Interface mutations in a nanobody directed against a bacterial MerR HTH family regulatory protein

The target was a bacterial MerR HTH family regulatory protein with the sequence: MSTMQTELIIVSEYCQKCHIEPSFIEMLEEGGLINVRTEAGKHYLLVSELPNVERYSRMYYDLSINMEGIDAIHHMLERMDDMRREITSLRKQLLLFREREIEEADW

The starting nanobody, numbered sequentially like the target, was: DVQLVESGGGLVQPGGSLRLSCAASESIASLGTLAWYRQGPGEQRELVAVITPRDVAFYADSVKGRFTISRDNAKNMVYLLMSNLRPEDTAVYYCNRLSSGPWGQGTQVTVSS

Here is the predicted structure of the unmutated complex.
Amino acid sequence: MSTMQTELIIVSEYCQKCHIEPSFIEMLEEGGLINVRTEAGKHYLLVSELPNVERYSRMYYDLSINMEGIDAIHHMLERMDDMRREITSLRKQLLLFREREIEEADW
Amino acid sequence: DVQLVESGGGLVQPGGSLRLSCAASESIASLGTLAWYRQGPGEQRELVAVITPRDVAFYADSVKGRFTISRDNAKNMVYLLMSNLRPEDTAVYYCNRLSSGPWGQGTQVTVSS
């Protein structure tokens, strides 16, 4: 499987450039909201995590939502995503059901 | 999914410059972090640069100091200014969100004397 290369940004560089406290990144990792990779004594953010870090940072710094609130919002968003997937699945099942009815109508 | 169309590639001598452009089918103000990738002959696609919604840029080590990524939300464009080009920069360049697809056709950059 060829999603081989993980693009990484040094956490300290990200924090400096984006004006984010390193302790905030630590809190997100401890809460299981992001994954931080450690190699050769340095901490890295996966580039794929940036949209989530951006979202959580707006909640924390711009909206003053504490970590417990961010965690609750994260779980709500996961539930919404689950519901969206279920709706998509049910629509596909309904479409397949209607296709079977059309094929079986010749008797 | 948003469509991103790359342009501005071409043939250039070592040490030369090019500016690549990426036009989006939807407003880039709402798309979050945007990126340039490249794929050289026989190589895996690799990340070159990213730019956040607040215009903060990050670069692969191989291009730091030579390439500049920028975004213009009013024109709905993302750019990659490439300077001091080297033969190793020869690749098809792609603009994308931080995803594995879908990819556009890309734009070919060839650095050769």

No experiments were performed, and all structures and binding effects were predicted by computation.

(1) In the Phe58Trp variant, the predicted interaction with the target was greatly weakened relative to the starting design, which served as the template. Binder Phe58, in CDR2, had packed against target Ile9, Glu13, Tyr14, Lys17 and Cys18. With tryptophan, no reliable binding mode was found, possibly because the larger ring fitted this surface poorly.

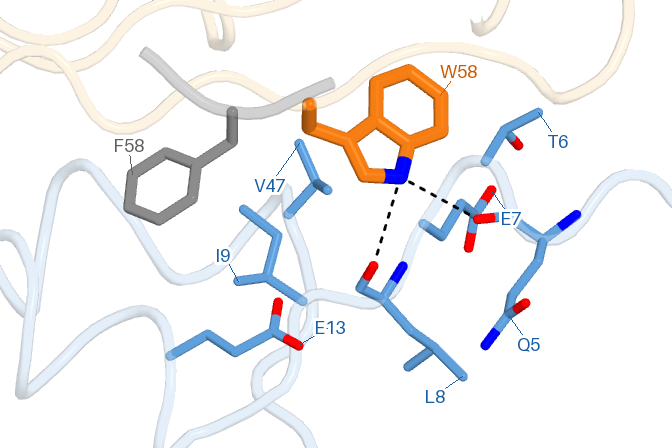
Phe58Trp is shown with the old side chain in gray, the new one in orange, and target residues including Ile9, Glu13 and Val47 in blue. These views use one predicted model apiece and draw its polar contacts as dashes; the text counts only contacts that most of the models share.

(2) The Thr33Tyr variant was predicted to lose affinity and was not retained. In CDR1, Thr33 had formed a hydrogen bond with target Glu54. Tyrosine also made this bond and added packing against target Leu50 and Pro51. However, binder Pro53 lost contact with target Glu54, binder Leu98 lost target Leu50, and the salt bridge from binder Arg54 moved from target Asp62 to Glu54. The ring may have gained its contacts at its neighbours' expense.

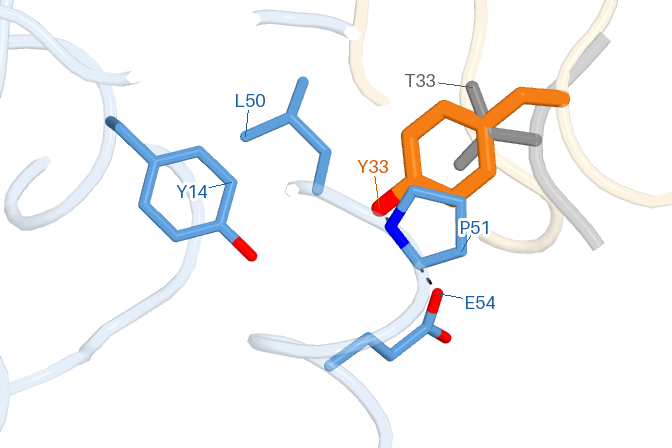
Thr33Tyr is shown with target Tyr14, Leu50, Pro51 and Glu54.

(3) The Thr52Arg variant seemed, in the model, to bind far less strongly than the template. Thr52, in CDR2, had only grazed target Glu54. Although arginine could in principle pair with that carboxylate, the nanobody could no longer be placed with confidence, suggesting that a long, charged side chain was poorly accommodated.

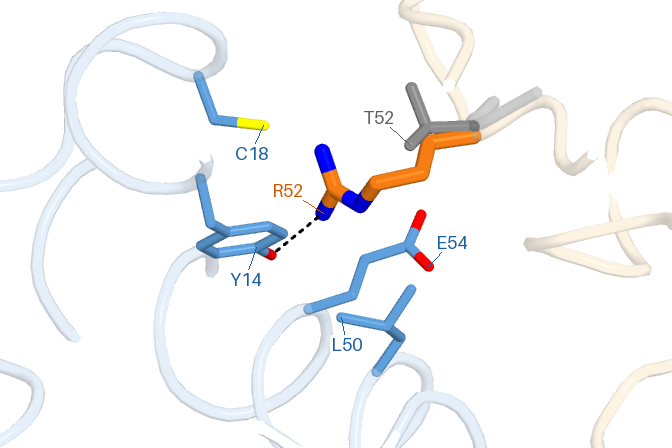
Thr52Arg is shown with target Tyr14, Cys18, Leu50 and Glu54.

(4) In the Phe58Gln variant, the computed interaction was much weaker, and no dependable complex emerged. A flexible polar amide was probably a poor substitute for the phenyl ring against target Ile9, Tyr14, Cys18 and the aliphatic portions of Glu13 and Lys17.

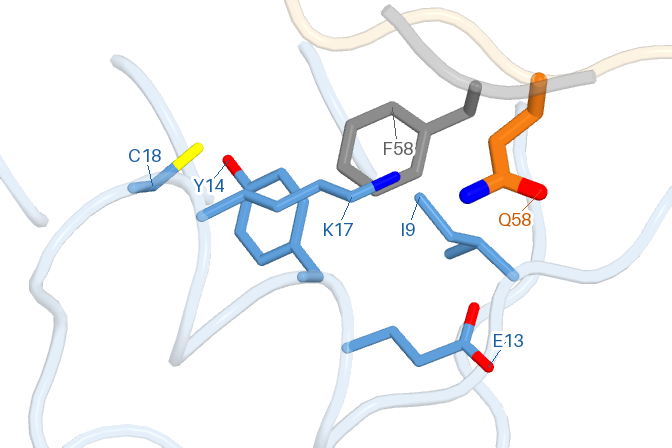
Phe58Gln is shown with target Ile9, Glu13, Tyr14, Lys17 and Cys18.

(5) The Val50Leu/Thr52Trp/Phe58Tyr variant was expected to lose much of the template's affinity. Binder Val50 had lightly touched target Val47 and Leu50, and Thr52 had been similarly peripheral, whereas Phe58 had packed extensively. All three CDR2 side chains grew, so crowding was plausible, but the binding mode was uncertain and no single mutation could be blamed.

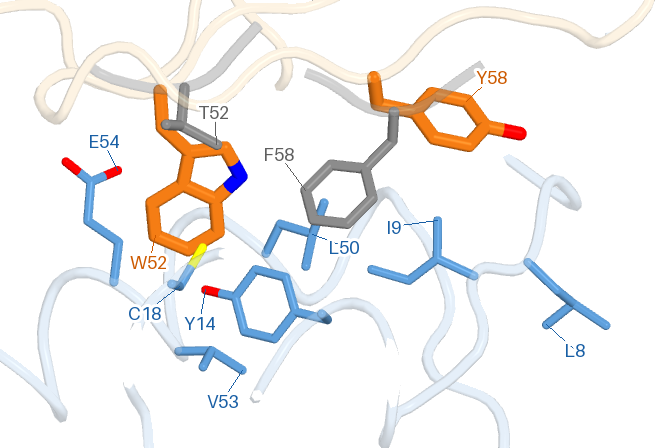
Phe58Tyr and Thr52Trp are shown with target residues including Ile9, Tyr14, Cys18 and Glu54.

(6) The Thr33Lys/Ala57Arg variant appeared in the prediction to bind far less strongly than the template. Binder Thr33 had been hydrogen-bonded to target Glu54, and the backbone of Ala57, in CDR2, to target Lys17. No credible pose remained. The added bulk, or a positive charge near target Lys17, may have been responsible.

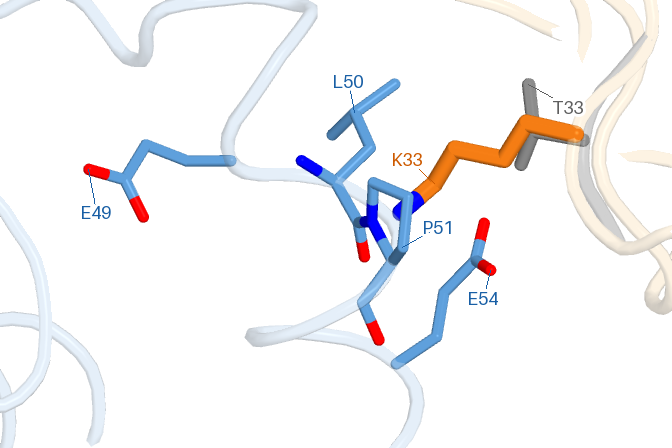
Thr33Lys is shown superimposed on the template's pose, with target Glu49, Leu50, Pro51 and Glu54.

(7) In the Thr52His variant, the modelled interaction was severely weakened. Threonine's marginal contact with target Glu54 gave way to an unresolved binding mode. Since there had been little contact to lose, the cause more likely lay in the rigid, polar ring that was introduced.

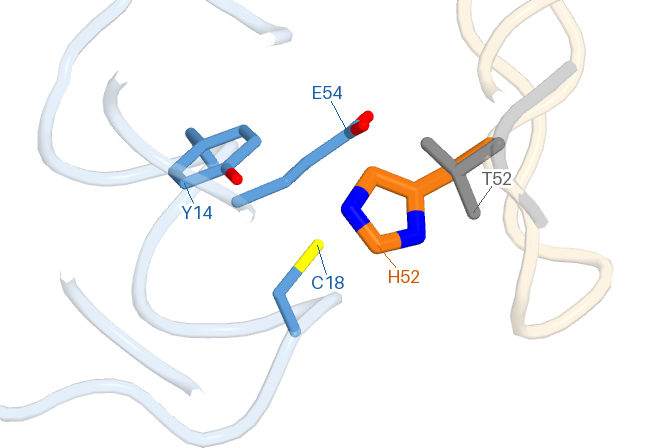
Thr52His is shown with target Tyr14, Cys18 and Glu54.

(8) The Arg54Asn/Phe58Met variant was predicted to suffer a large loss of affinity. These CDR2 mutations removed both the charge that had paired with target Asp62 and the ring that had rested on the patch around target Tyr14. No reliable complex was obtained, and the two effects could not be separated.

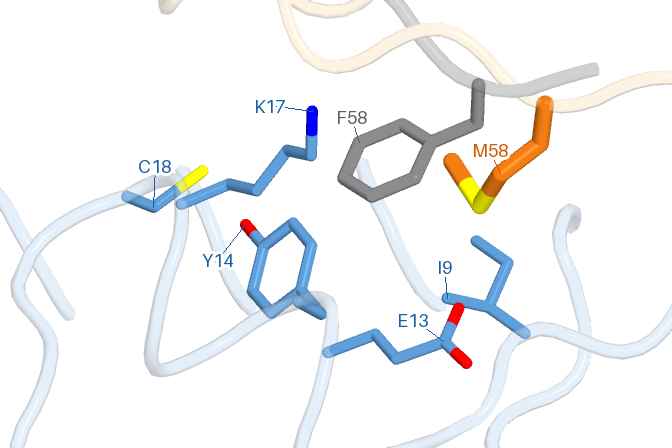
Phe58Met is shown with target Ile9, Glu13, Tyr14, Lys17 and Cys18.

(9) The Val50Tyr/Thr52Met variant seemed, by computation, to bind much less strongly than the template. Two small binder residues that had brushed target Val47, Leu50 and Glu54 were enlarged together. Without a trustworthy pose, the contacts could not show whether one mutation or their combination was at fault.

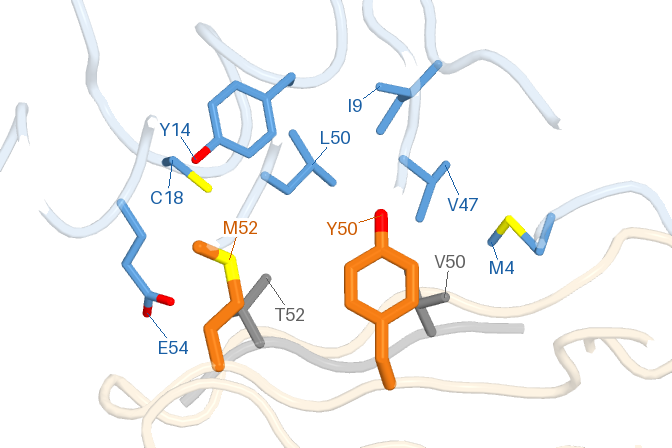
Val50Tyr and Thr52Met are shown with target residues including Tyr14, Val47, Leu50 and Glu54.

(10) In the Thr52Gln/Phe58Ile/Leu98Arg variant, the predicted interaction was greatly weakened and the pose was ill defined. Leu98, in CDR3, had packed against target Val47, Leu50 and Pro51, a nonpolar surface unlikely to favor arginine. The loss of the binder's ring at position 58 and the new amide at position 52 could equally have contributed.

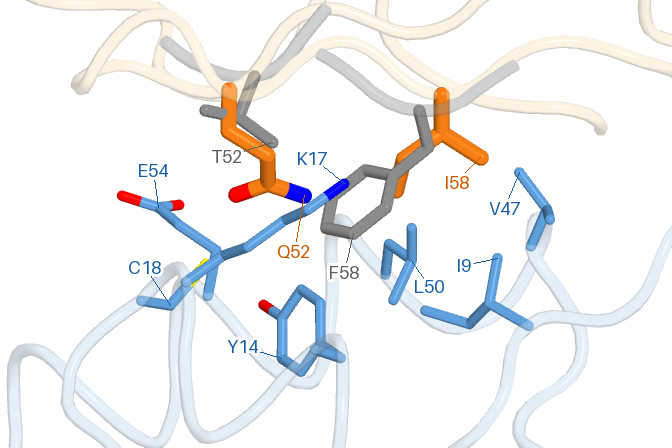
Phe58Ile and Thr52Gln are shown with target residues including Ile9, Tyr14, Lys17 and Glu54.

(11) The Ala57Gln/Leu98Met variant was expected to lose a great deal of affinity, so the starting design remained the template. Binder Gln57 preserved the backbone hydrogen bond to target Lys17, but Met98 contacted only target Val47, giving up Leu50 and Pro51. The nanobody also shifted, and its Phe58 lost contact with target Cys18. Reduced packing on both nonpolar patches was a plausible explanation.

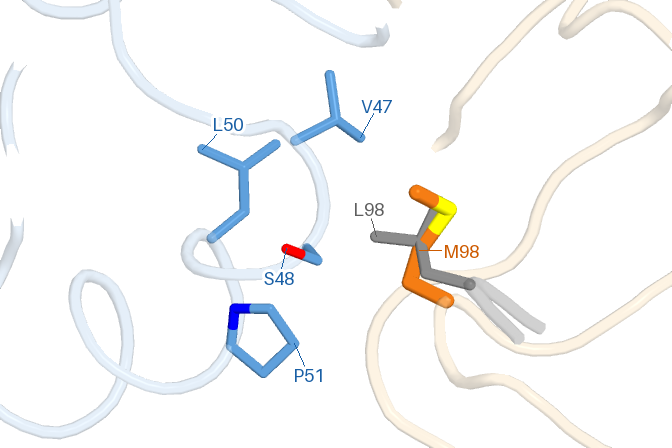
Leu98Met is shown with target Val47, Ser48, Leu50 and Pro51.

(12) The Thr33Val/Thr52Met/Ala57Gly variant appeared in the model to bind more strongly and became the template. In a shifted pose, binder Val33 packed against target Leu50 and Pro51 in place of threonine's hydrogen bond to Glu54. Binder Met52 packed against target Glu54, which threonine had scarcely reached, while Gly57 lost the backbone bond to target Lys17 and only skimmed it. Added packing apparently outweighed two hydrogen bonds, although no mutation was tested alone. Methionine at position 52 was thus acceptable in this setting, suggesting that Tyr50, or its pairing with Met52, had impaired the ninth variant.

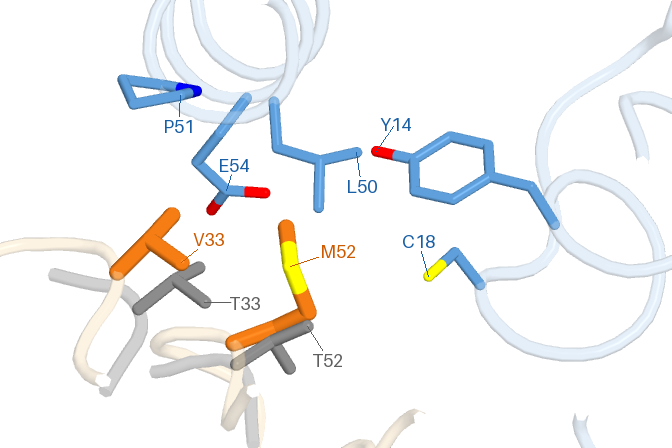
Thr33Val and Thr52Met are shown with target Tyr14, Cys18, Leu50, Pro51 and Glu54.

(13) In the Ile28Ser variant, the computed interaction was strengthened, and the mutation was carried forward. Neither residue at this CDR1 position made a persistent contact with the target, although binder Val33 gained packing against target Glu54. An indirect effect on the loop was possible, but the contacts did not establish a cause.

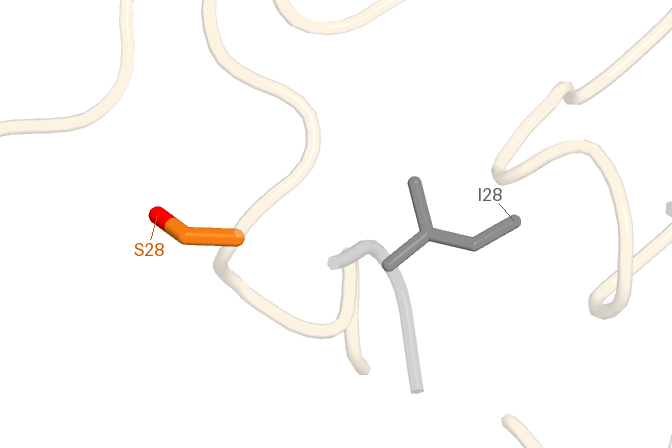
Ile28Ser is shown with the previous binder superimposed on the new pose and no target residue near enough to be drawn.

(14) The Asp55Gly/Leu98Ile variant was predicted to gain affinity and was adopted as the template. Binder Leu98 had by then contacted target Val47 and Pro51, and isoleucine kept both while adding Ser48. Position 55, in CDR2, made no lasting contact before or after. The pose shifted, breaking the contact of binder Val33 with target Glu54 and a hydrogen bond from binder Arg54 to the backbone of target Cys18. The gain may have reflected a better fit of the β-branched isoleucine, the backbone freedom of glycine, or both.

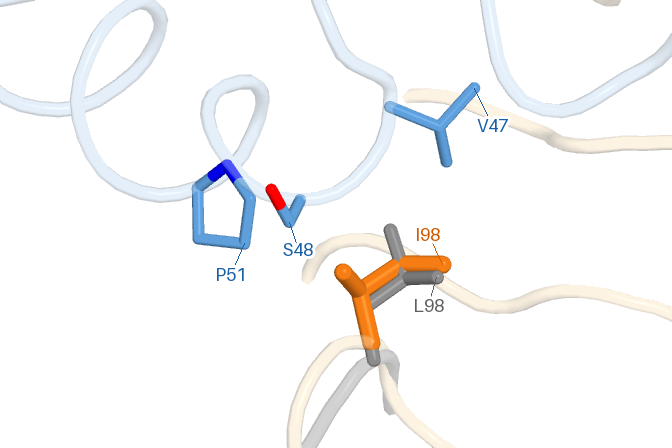
Leu98Ile is shown with target Val47, Ser48 and Pro51.

(15) The Val50Ile/Phe58Asp variant seemed, as modelled, to bind far less strongly than the template and was discarded. Binder position 50 remained marginal, grazing target Ile9 and Leu50 instead of Val47 and Leu50. Binder Asp58 formed a salt bridge with target Lys17 and, like framework Leu47, packed against target Met4 in an altered pose. Binder Arg54 also no longer lay near the like charge of target Arg58. These seemingly favorable changes probably could not compensate for the loss of the phenyl ring's broad packing.

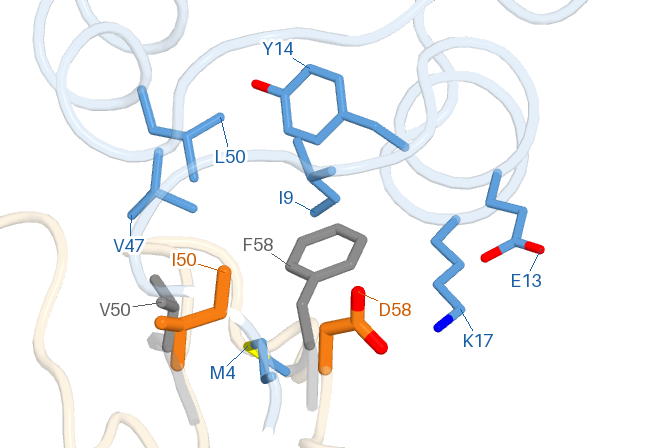
Phe58Asp and Val50Ile are shown with target residues including Met4, Ile9, Lys17 and Leu50.

(16) In the Val33His/Val56Ile variant, the predicted interaction was weakened, and the template was kept. Binder His33 retained contact with target Leu50 and Pro51 and added packing and a hydrogen bond to Glu54. Ile56, in CDR2, lay against target Lys17 and Cys18 as valine had. Binder Val50 gained packing on target Leu50, and binder Gly57 a backbone bond to target Lys17. However, binder Met52 exchanged target Leu50 for Cys18, and binder Leu47 and Pro53 lost target Val47 and Glu54, respectively. As with tyrosine, a ring at position 33 may have disturbed its neighbours, although an effect of Ile56 could not be excluded.

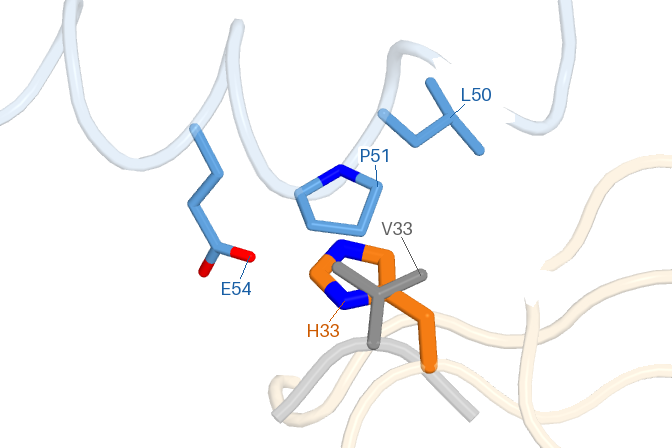
Val33His is shown with target Leu50, Pro51 and Glu54.

The best design was the fourteenth variant, which carried Ile28Ser, Thr33Val, Thr52Met, Asp55Gly, Ala57Gly and Leu98Ile. Its interface was modelled with confidence, and its predicted binding was far better than that of the starting nanobody. Its sequence was: DVQLVESGGGLVQPGGSLRLSCAASESSASLGVLAWYRQGPGEQRELVAVIMPRGVGFYADSVKGRFTISRDNAKNMVYLLMSNLRPEDTAVYYCNRISSGPWGQGTQVTVSS

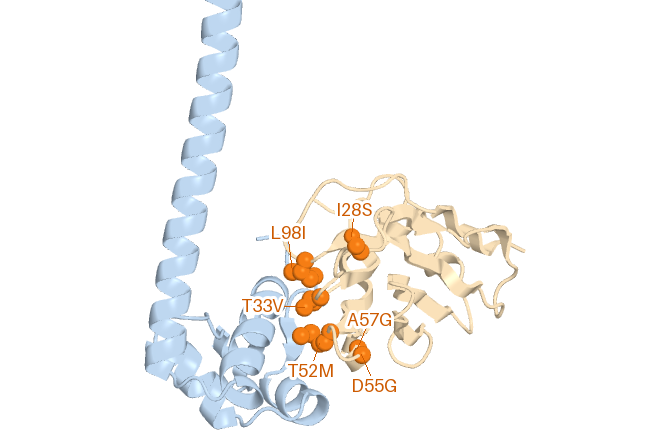
The final complex is shown with the target in pale blue, the binder in pale orange, and side chains that differ from the start as orange spheres.

Overall, the predictions favored a binder that covered two largely nonpolar patches of the target. On the first, binder Phe58 spanned target Ile9, Glu13, Tyr14, Lys17 and Cys18, with binder Val56 also resting on the last two. On the second, branched aliphatic residues were favored, with binder Val33 on target Leu50 and Pro51, and binder Ile98 on target Val47, Ser48 and Pro51. The binder's flexible, nonpolar Met52 linked the patches through target Tyr14, Leu50 and Glu54, while its Pro53 also met target Glu54. Framework Leu47 packed against target Thr6, Glu7 and Val47, and framework Ala60 against Thr6. Small residues at binder positions 28, 55 and 57 accompanied the gains, although only Ser28 was tested alone.

The predictions disfavored every variant that replaced binder Phe58, placed a ring or lysine at position 33, or put arginine or histidine at position 52. Tryptophan or glutamine at 52, larger residues at 50, and arginine or methionine at 98 also fared poorly, but were examined only alongside other mutations. New hydrogen bonds and salt bridges were not favored where they came at the cost of established packing.